A minibinder against a TraR/DksA family regulator from Thiocapsa

The surface this binder covers is made of two helical stretches of the target and the loops between them, with hydrophobic side chains lying among several arginines and glutamates. The target is a TraR/DksA family transcriptional regulator from Thiocapsa, possibly just one domain of it. Every structure and outcome here comes from computation, with no assay behind it.

Target sequence: MTSDPRTYGERLQSELDALIIDIAESNDAGGTVELDQTRVGRLSRMDAMQQQAMAKNTHERYGIRRRQIEAALARIEAGTFGLCCLCREPLDSERLDSDPAVVFCADCAEAREQERGQR

Starting binder, 72 residues: NIIEEKIKEVEKLLEKNAESSSFFRRLYQIFKKIVARYNRRKKKGKPTKKLEAEIKAFSSIVEIFAAEMDLQ

Computed backbone of the complex, before any changes:
């Protein structure tokens, strides 16, 4: 397993390239599910609305991930990659290996979750 | 000019969320410091590309977490 910072940038760019394709496909799915209530039955309309909601949720998740990756790449360019955005301490290499787009250390991430009232 | 419009957008977003969230208050203080360094270098006529990249990266982080607040 590599810890080379240049390797993190390559992983991020590769994921971004693939994600741009996924986003384009999710836009089509979310944008092409229009209900024709005069031509399909009530049950078929419900299934289409369910699929549209799932496609929109997927599209939103892809959009969030894209922004996370772009932020990580920008941090590499800025020279701040690998530092927690709040406490400015180095991020654990295990966290970066798992997801190079993480921006908070474990402690700051936990504090964020406690403030949101989860748990 | 584009970067300065982004700064204004993000400051509004941070100000909105900082009243109810210490997390966003901490982000806002950090963002203010980054912007102050950008403005100082710009006034001196020195290159600002690295600080602009830092502002863009930080702005994306703020926007991500502000969007999570809206989903609550």

At the start, the binder's second helix lays Phe23, Arg26, Leu27 and Ile30 against the target's Leu86. Its third helix runs along the target helix bearing Gln68, Ala71 and Ala74, and reaches the target's Phe104, Arg112 and Arg116. Each design makes one or two changes to the working design, the best binder so far, and is compared with it.

The first design combines Ala57Leu with Glu68Gln and is less likely to bind, by the model. In the starting binder, Ala57 sits against the target's Ala74 and Arg75, and Glu68 forms salt bridges with its Arg112 and Arg116. The altered binder cannot be placed with confidence, so there are no new contacts to read. Added bulk or lost charge could be responsible, and neither change is kept.

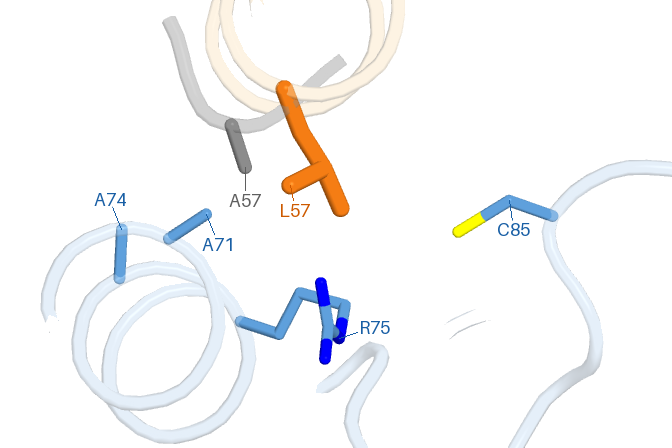
Ala57Leu beside the target's Ala71, Ala74, Arg75 and Cys85, with the old side chain gray, the new one orange and target residues blue. Throughout, dashed lines are the polar contacts of just the one model drawn; the text follows the consensus of the predictions, so the two can differ.

Phe23Ile, made alone, scores above the starting binder and becomes the working design. Phenylalanine touches the target's Leu86, Phe104 and Arg112, while isoleucine keeps Leu86 and Arg112 and gives up Phe104. A compact, branched side chain may fit here more comfortably than a ring, even though it reaches less of the target.

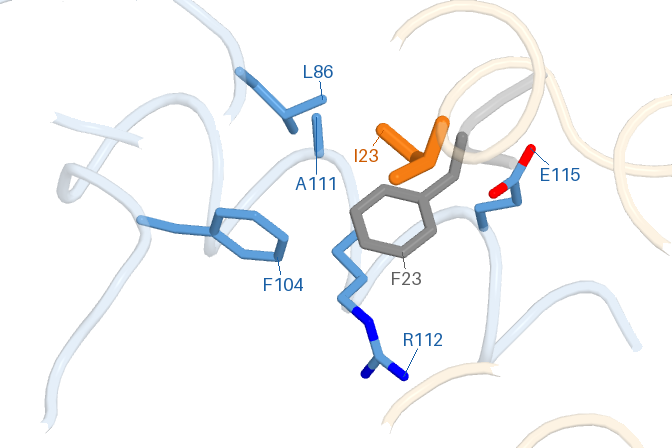
Phe23Ile among the target's Leu86, Phe104, Arg112 and Glu115.

Ser20Gly with Lys50Glu scores about level with the working design, which stays as it is. Ser20 only grazes the target's Glu115 and Arg119, and glycine still brushes Glu115. Lys50 is now marginal too, lying near the target's Ala78, and glutamate makes no lasting contact. Both positions are at the rim, which probably explains why even a charge reversal passes unnoticed.

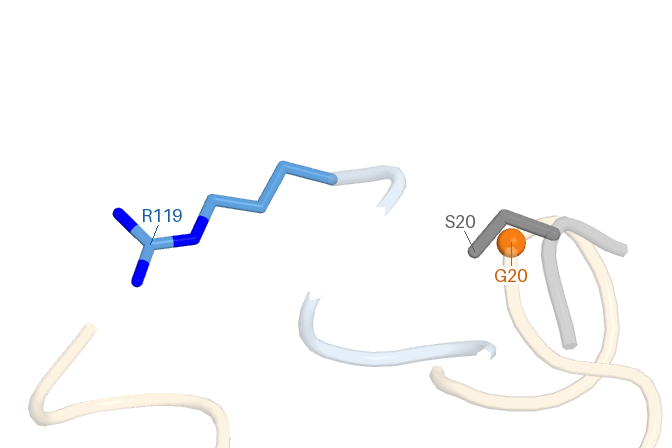
Ser20Gly near the target's Arg119.

With Ser21Tyr and Ala53Gln, the binder scores below the working design. Ser21, in a binder loop, hydrogen-bonds to the target's Glu115, which tyrosine hardly reaches. Gln53 keeps alanine's contact with the target's Ala78 and adds Glu77, and the binder's Gln72 settles against the target's Arg116. The lost hydrogen bond may outweigh these gains, though the two changes cannot be separated. Both are dropped.

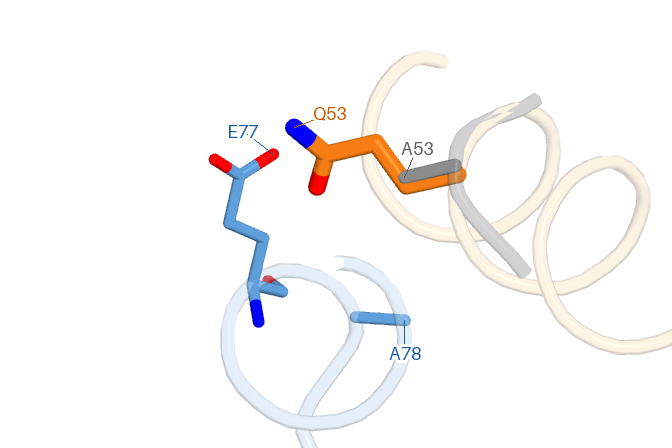
Ala53Gln next to the target's Glu77 and Ala78.

Ser21Asn and Arg26Asp together make binding less likely, by the model, and are not kept. Asn21 has no stable contact, so the hydrogen bond to the target's Glu115 is again missing. Arg26 rests on the target's Leu86, whereas aspartate pairs with its Arg112. Meanwhile the binder's Ile23 leaves Leu86 and its Glu68 loses Arg112, although its Leu71 gains the target's Ile64. The new salt bridge seems to replace an existing one while leaving Leu86 less covered.

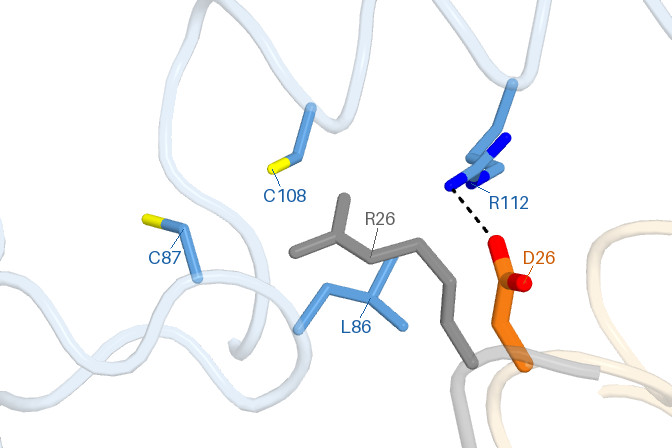
Arg26Asp with the target's Leu86, Cys87, Cys108 and Arg112.

The design carrying Ser60Leu and Ile64Leu is more likely to bind, by the model, and both changes enter the working design. Ser60 only skims the target's Arg67 and Ala71, but leucine packs against Ala71. At binder position 64, isoleucine touches the target's Arg67 and Gln68, and leucine retains Gln68. The binder's Glu63 also loses a salt bridge to Arg67. Covering an exposed alanine with a hydrophobic side chain is a plausible gain, and leucine suits a helix better than either residue it replaces, but neither change is tested alone.

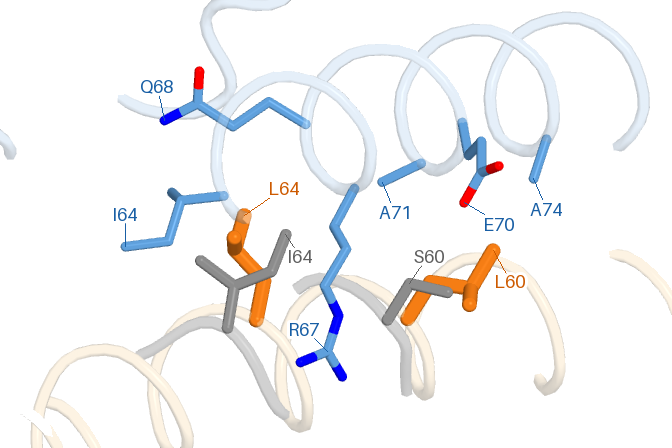
Ile64Leu and Ser60Leu facing the target's Arg67, Gln68, Ala71 and Ala74.

Ile30Val plus Ala57Ile scores far below the working design and is discarded. Valine, one carbon shorter, largely loses isoleucine's contact with the target's Leu86. Ile57 meets the same target residues as alanine, Ala74 and Arg75, but its neighbors let go: the binder's Ala53, Glu54 and Phe58 lose the target's Ala78, Thr80 and Cys85, respectively. This suggests that a bulkier residue 57 props the helices apart. New contacts between the binder's Gln72 and the target's Arg116 do not compensate.

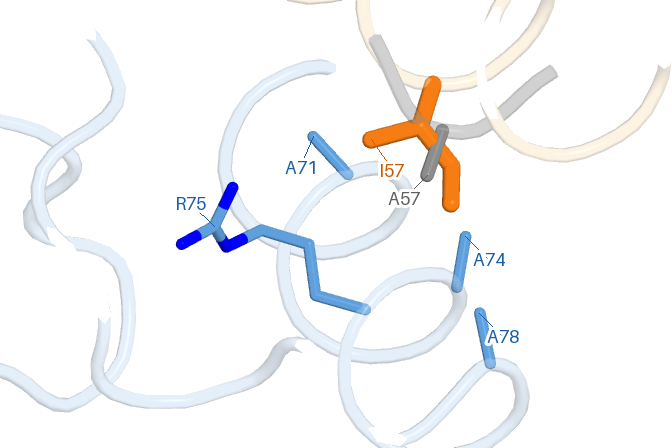
Ala57Ile against the target's Ala71, Ala74, Arg75 and Ala78.

On its own, Leu27Glu leaves the binder less likely to bind, by the model, so leucine stays. Glutamate still lies against the target's Leu86, but the binder's Phe58 loses the target's Cys85. The likely cost is that of holding a charge against a hydrophobic patch, where it is partly shielded from water and has no partner.

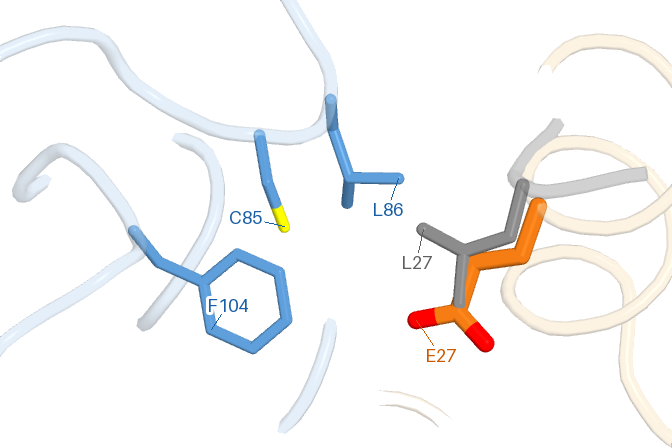
Leu27Glu near the target's Cys85, Leu86 and Phe104.

Next come Ile30Leu and Glu63Tyr, which score below the working design and are set aside. Like valine, Leu30 only brushes the target's Cys85, Leu86 and Arg88, so hydrophobicity alone does not appear to secure this position. Glu63 has a faint contact with the target's Arg67, and tyrosine has none that persists. The binder's Ile61 also loses the target's Arg75.

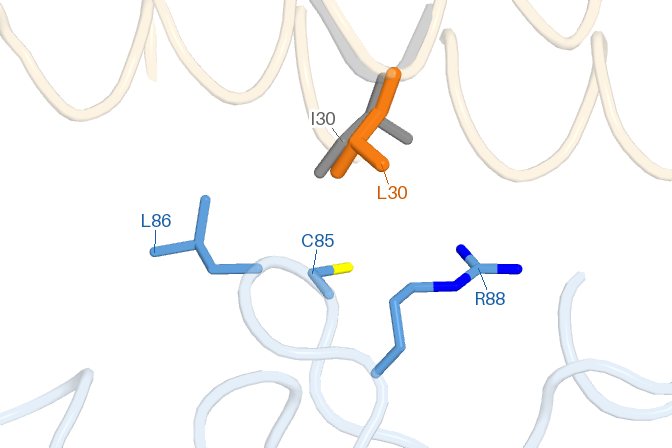
Ile30Leu beside the target's Cys85, Leu86 and Arg88.

The model rates Ile23Tyr with Lys50Arg less likely to bind, and the working design is unchanged. Tyrosine keeps isoleucine's contacts with the target's Leu86 and Arg112, regains Phe104 and adds a hydrogen bond to Arg112. Arg50, like lysine, scarcely meets the target's Ala78. These contacts do not explain the decline, although it agrees with the earlier preference for isoleucine over an aromatic ring at position 23.

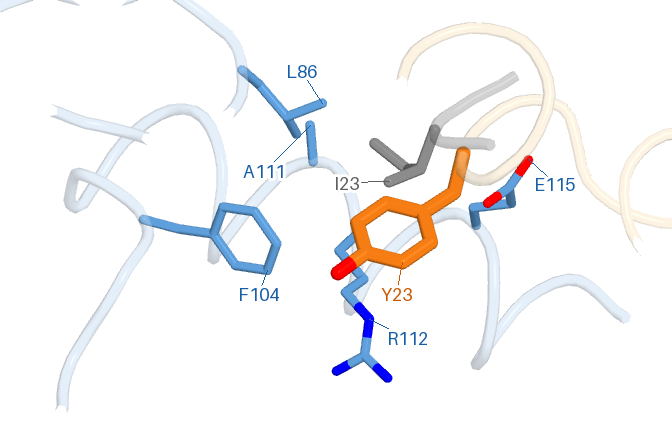
Ile23Tyr among the target's Leu86, Phe104, Arg112 and Glu115.

Pairing Leu27Lys with Leu71Ala gives a design that scores below the working one, and neither change is retained. Lysine stays on the target's Leu86 and hydrogen-bonds to the backbone of its Cys85, while Ala71 gives up leucine's slight touch on the target's Glu60. Contacts shift elsewhere: the binder's Phe58 loses Cys85, its Phe65 moves from the target's Arg112 to Cys85, and its Glu68 gains a hydrogen bond to the target's Gln68. Taken with the glutamate result, this suggests that position 27 dislikes either charge.

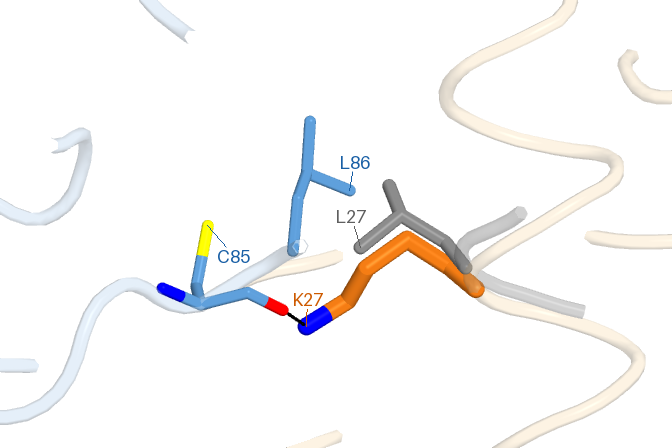
Leu27Lys next to the target's Cys85 and Leu86.

The single change Phe65Trp lowers the modelled likelihood of binding and is not adopted. Phenylalanine contacts the target's Val103, Phe104 and Arg112, and tryptophan keeps only the last two. The binder's Ile61 loses the target's Arg75, while its Ala53 and Leu64 pick up the target's Glu77 and Arg67. The larger ring may shift the third helix into a poorer fit.

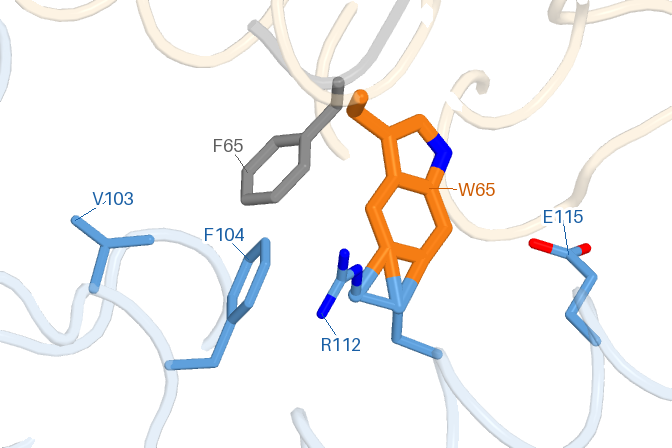
Phe65Trp with the target's Val103, Phe104, Arg112 and Glu115.

Leu64Thr and Glu68Asn make the binder much less likely to bind, by the model, and both are dropped. Leu64 packs against the target's Gln68, which threonine barely reaches. Glu68 forms a salt bridge with the target's Arg112, whereas the shorter, neutral asparagine only grazes it. Two anchors on neighboring turns of the helix go at once, and each loss probably contributes.

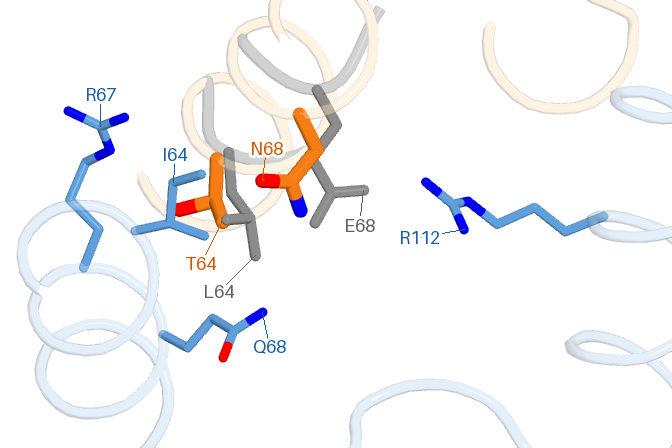
Leu64Thr and Glu68Asn opposite the target's Ile64, Arg67, Gln68 and Arg112.

A design with Leu64Met and Leu71Met is about as likely to bind as the working design, by the model, so the leucines remain. Met64 keeps the target's Gln68 and adds Arg67. Met71 packs against the target's Glu60 and Ile64, where leucine makes only a glancing contact with Glu60. This end of the helix seems to tolerate different long hydrophobic side chains without rewarding the extra contacts.

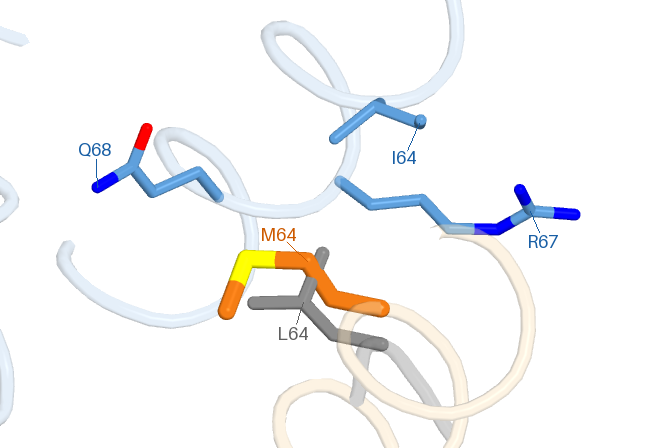
Leu64Met beside the target's Ile64, Arg67 and Gln68.

Ala57Arg together with Ala67Tyr scores well below the working design and is not carried forward. Tyr67 packs against the target's Ile64 and Arg67, which alanine hardly approaches. Arg57 keeps the target's Ala74 but trades Arg75 for Ala78. The binder's Ala53 loses Ala78, and its Glu54 loses both the target's Thr80 and a salt bridge to Arg88. The disruption resembles that seen with isoleucine at 57, again pointing to a lack of room.

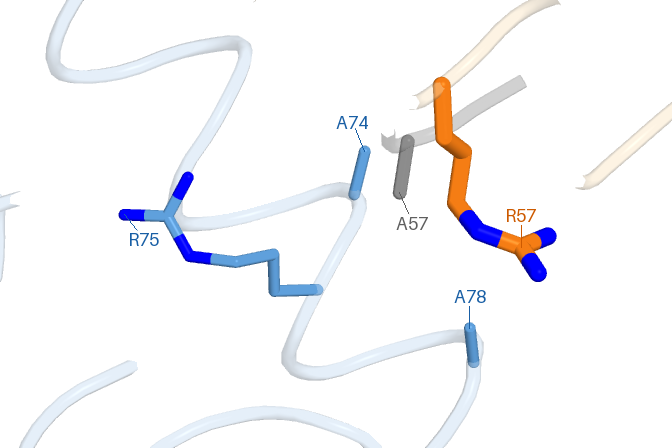
Ala57Arg against the target's Ala74, Arg75 and Ala78.

With Ser22Lys and Phe65Glu, the binder scores above the working design and replaces it. Lys22 loses serine's side-chain hydrogen bond to the target's Glu115 but keeps the backbone one, and the binder's Ile23 adds another through its backbone. Glu65 gives up the target's Val103 and Phe104, stays against Arg112 and now forms a salt bridge with it. The binder's Leu64 gains the target's Arg67 and its Glu68 hydrogen-bonds to the target's Gln68, while its Phe58 loses Cys85. An acid may suit this arginine-rich area better than either aromatic ring, though Lys22 could share the credit.

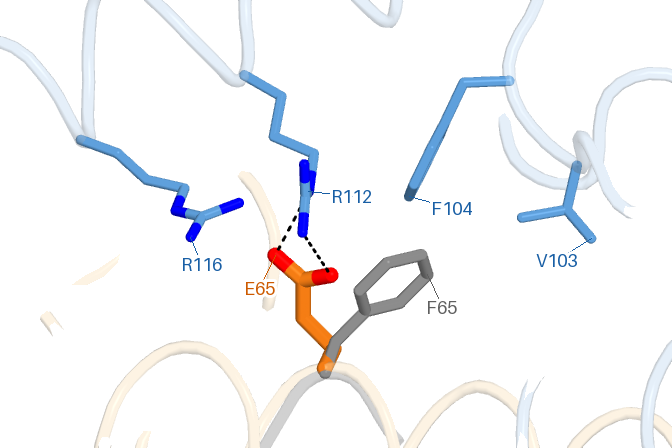
Phe65Glu near the target's Val103, Phe104, Arg112 and Arg116.

Ile30Asn with Lys50Ala is more likely to bind, by the model, and both changes are kept. Where isoleucine packs against the target's Leu86, asparagine hydrogen-bonds to the backbone of Cys85 and Leu86 and rests on Arg88. Ala50 sheds lysine's faint contact with the target's Ala78. The binder's Ile61 gains the target's Ala71, and its Ile23 loses the backbone bond to Glu115. An amide can satisfy exposed loop backbone in a way that isoleucine, valine and leucine cannot, which makes Asn30 the likelier contributor, although it is not isolated.

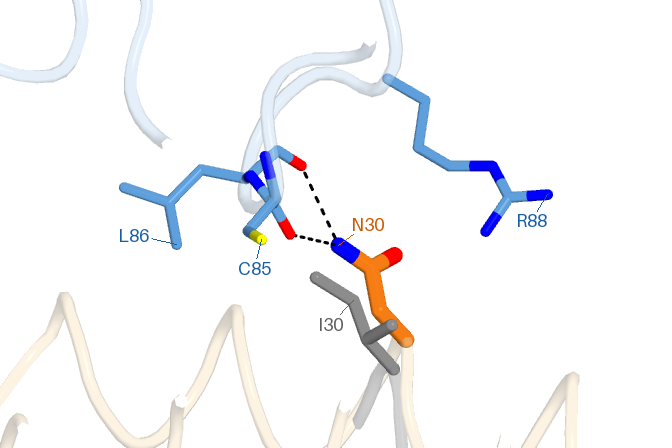
Ile30Asn beside the target's Cys85, Leu86 and Arg88.

This last design is the best overall. It scores far above the starting binder and has a confidently predicted interface, carrying Ser22Lys, Phe23Ile, Ile30Asn, Lys50Ala, Ser60Leu, Ile64Leu and Phe65Glu.

Final binder: NIIEEKIKEVEKLLEKNAESSKIFRRLYQNFKKIVARYNRRKKKGKPTKALEAEIKAFSLIVELEAAEMDLQ

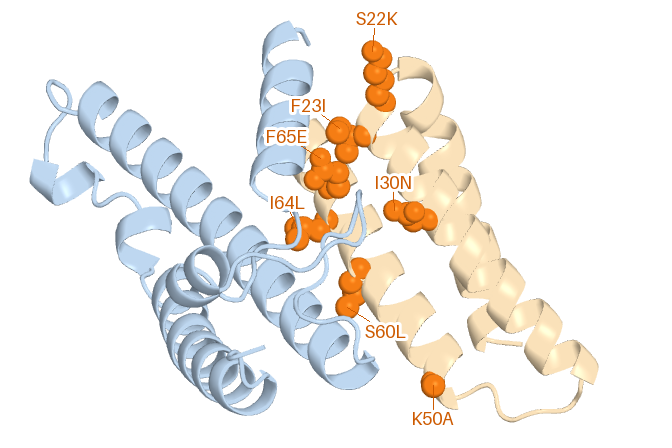
The whole final complex, with the target pale blue, the binder pale orange and the side chains that differ from the start as orange spheres.

Around the target's Leu86, the predictions favor a binder with aliphatic Ile23 and Leu27, the long side chain of Arg26, and Asn30 bonded to the loop backbone. Along the target helix, they favor small alanines at binder positions 53 and 57, followed by hydrophobic Leu60, Ile61 and Leu64, with methionine apparently tolerated at 64. The target's Arg112 and Arg116 are best met by the binder's Glu65 and Glu68, and its Glu115 by Ser21 and the backbone of residue 22. Binder positions 20 and 50 seem to matter little.

The predictions argue against bulk at binder position 57, charge at 27, aromatic rings at 23, tryptophan at 65, and losing the acid at 68 or the serine at 21. Only Phe23Ile, Leu27Glu and Phe65Trp are tested singly, so the other preferences are inferred from paired changes and are less certain.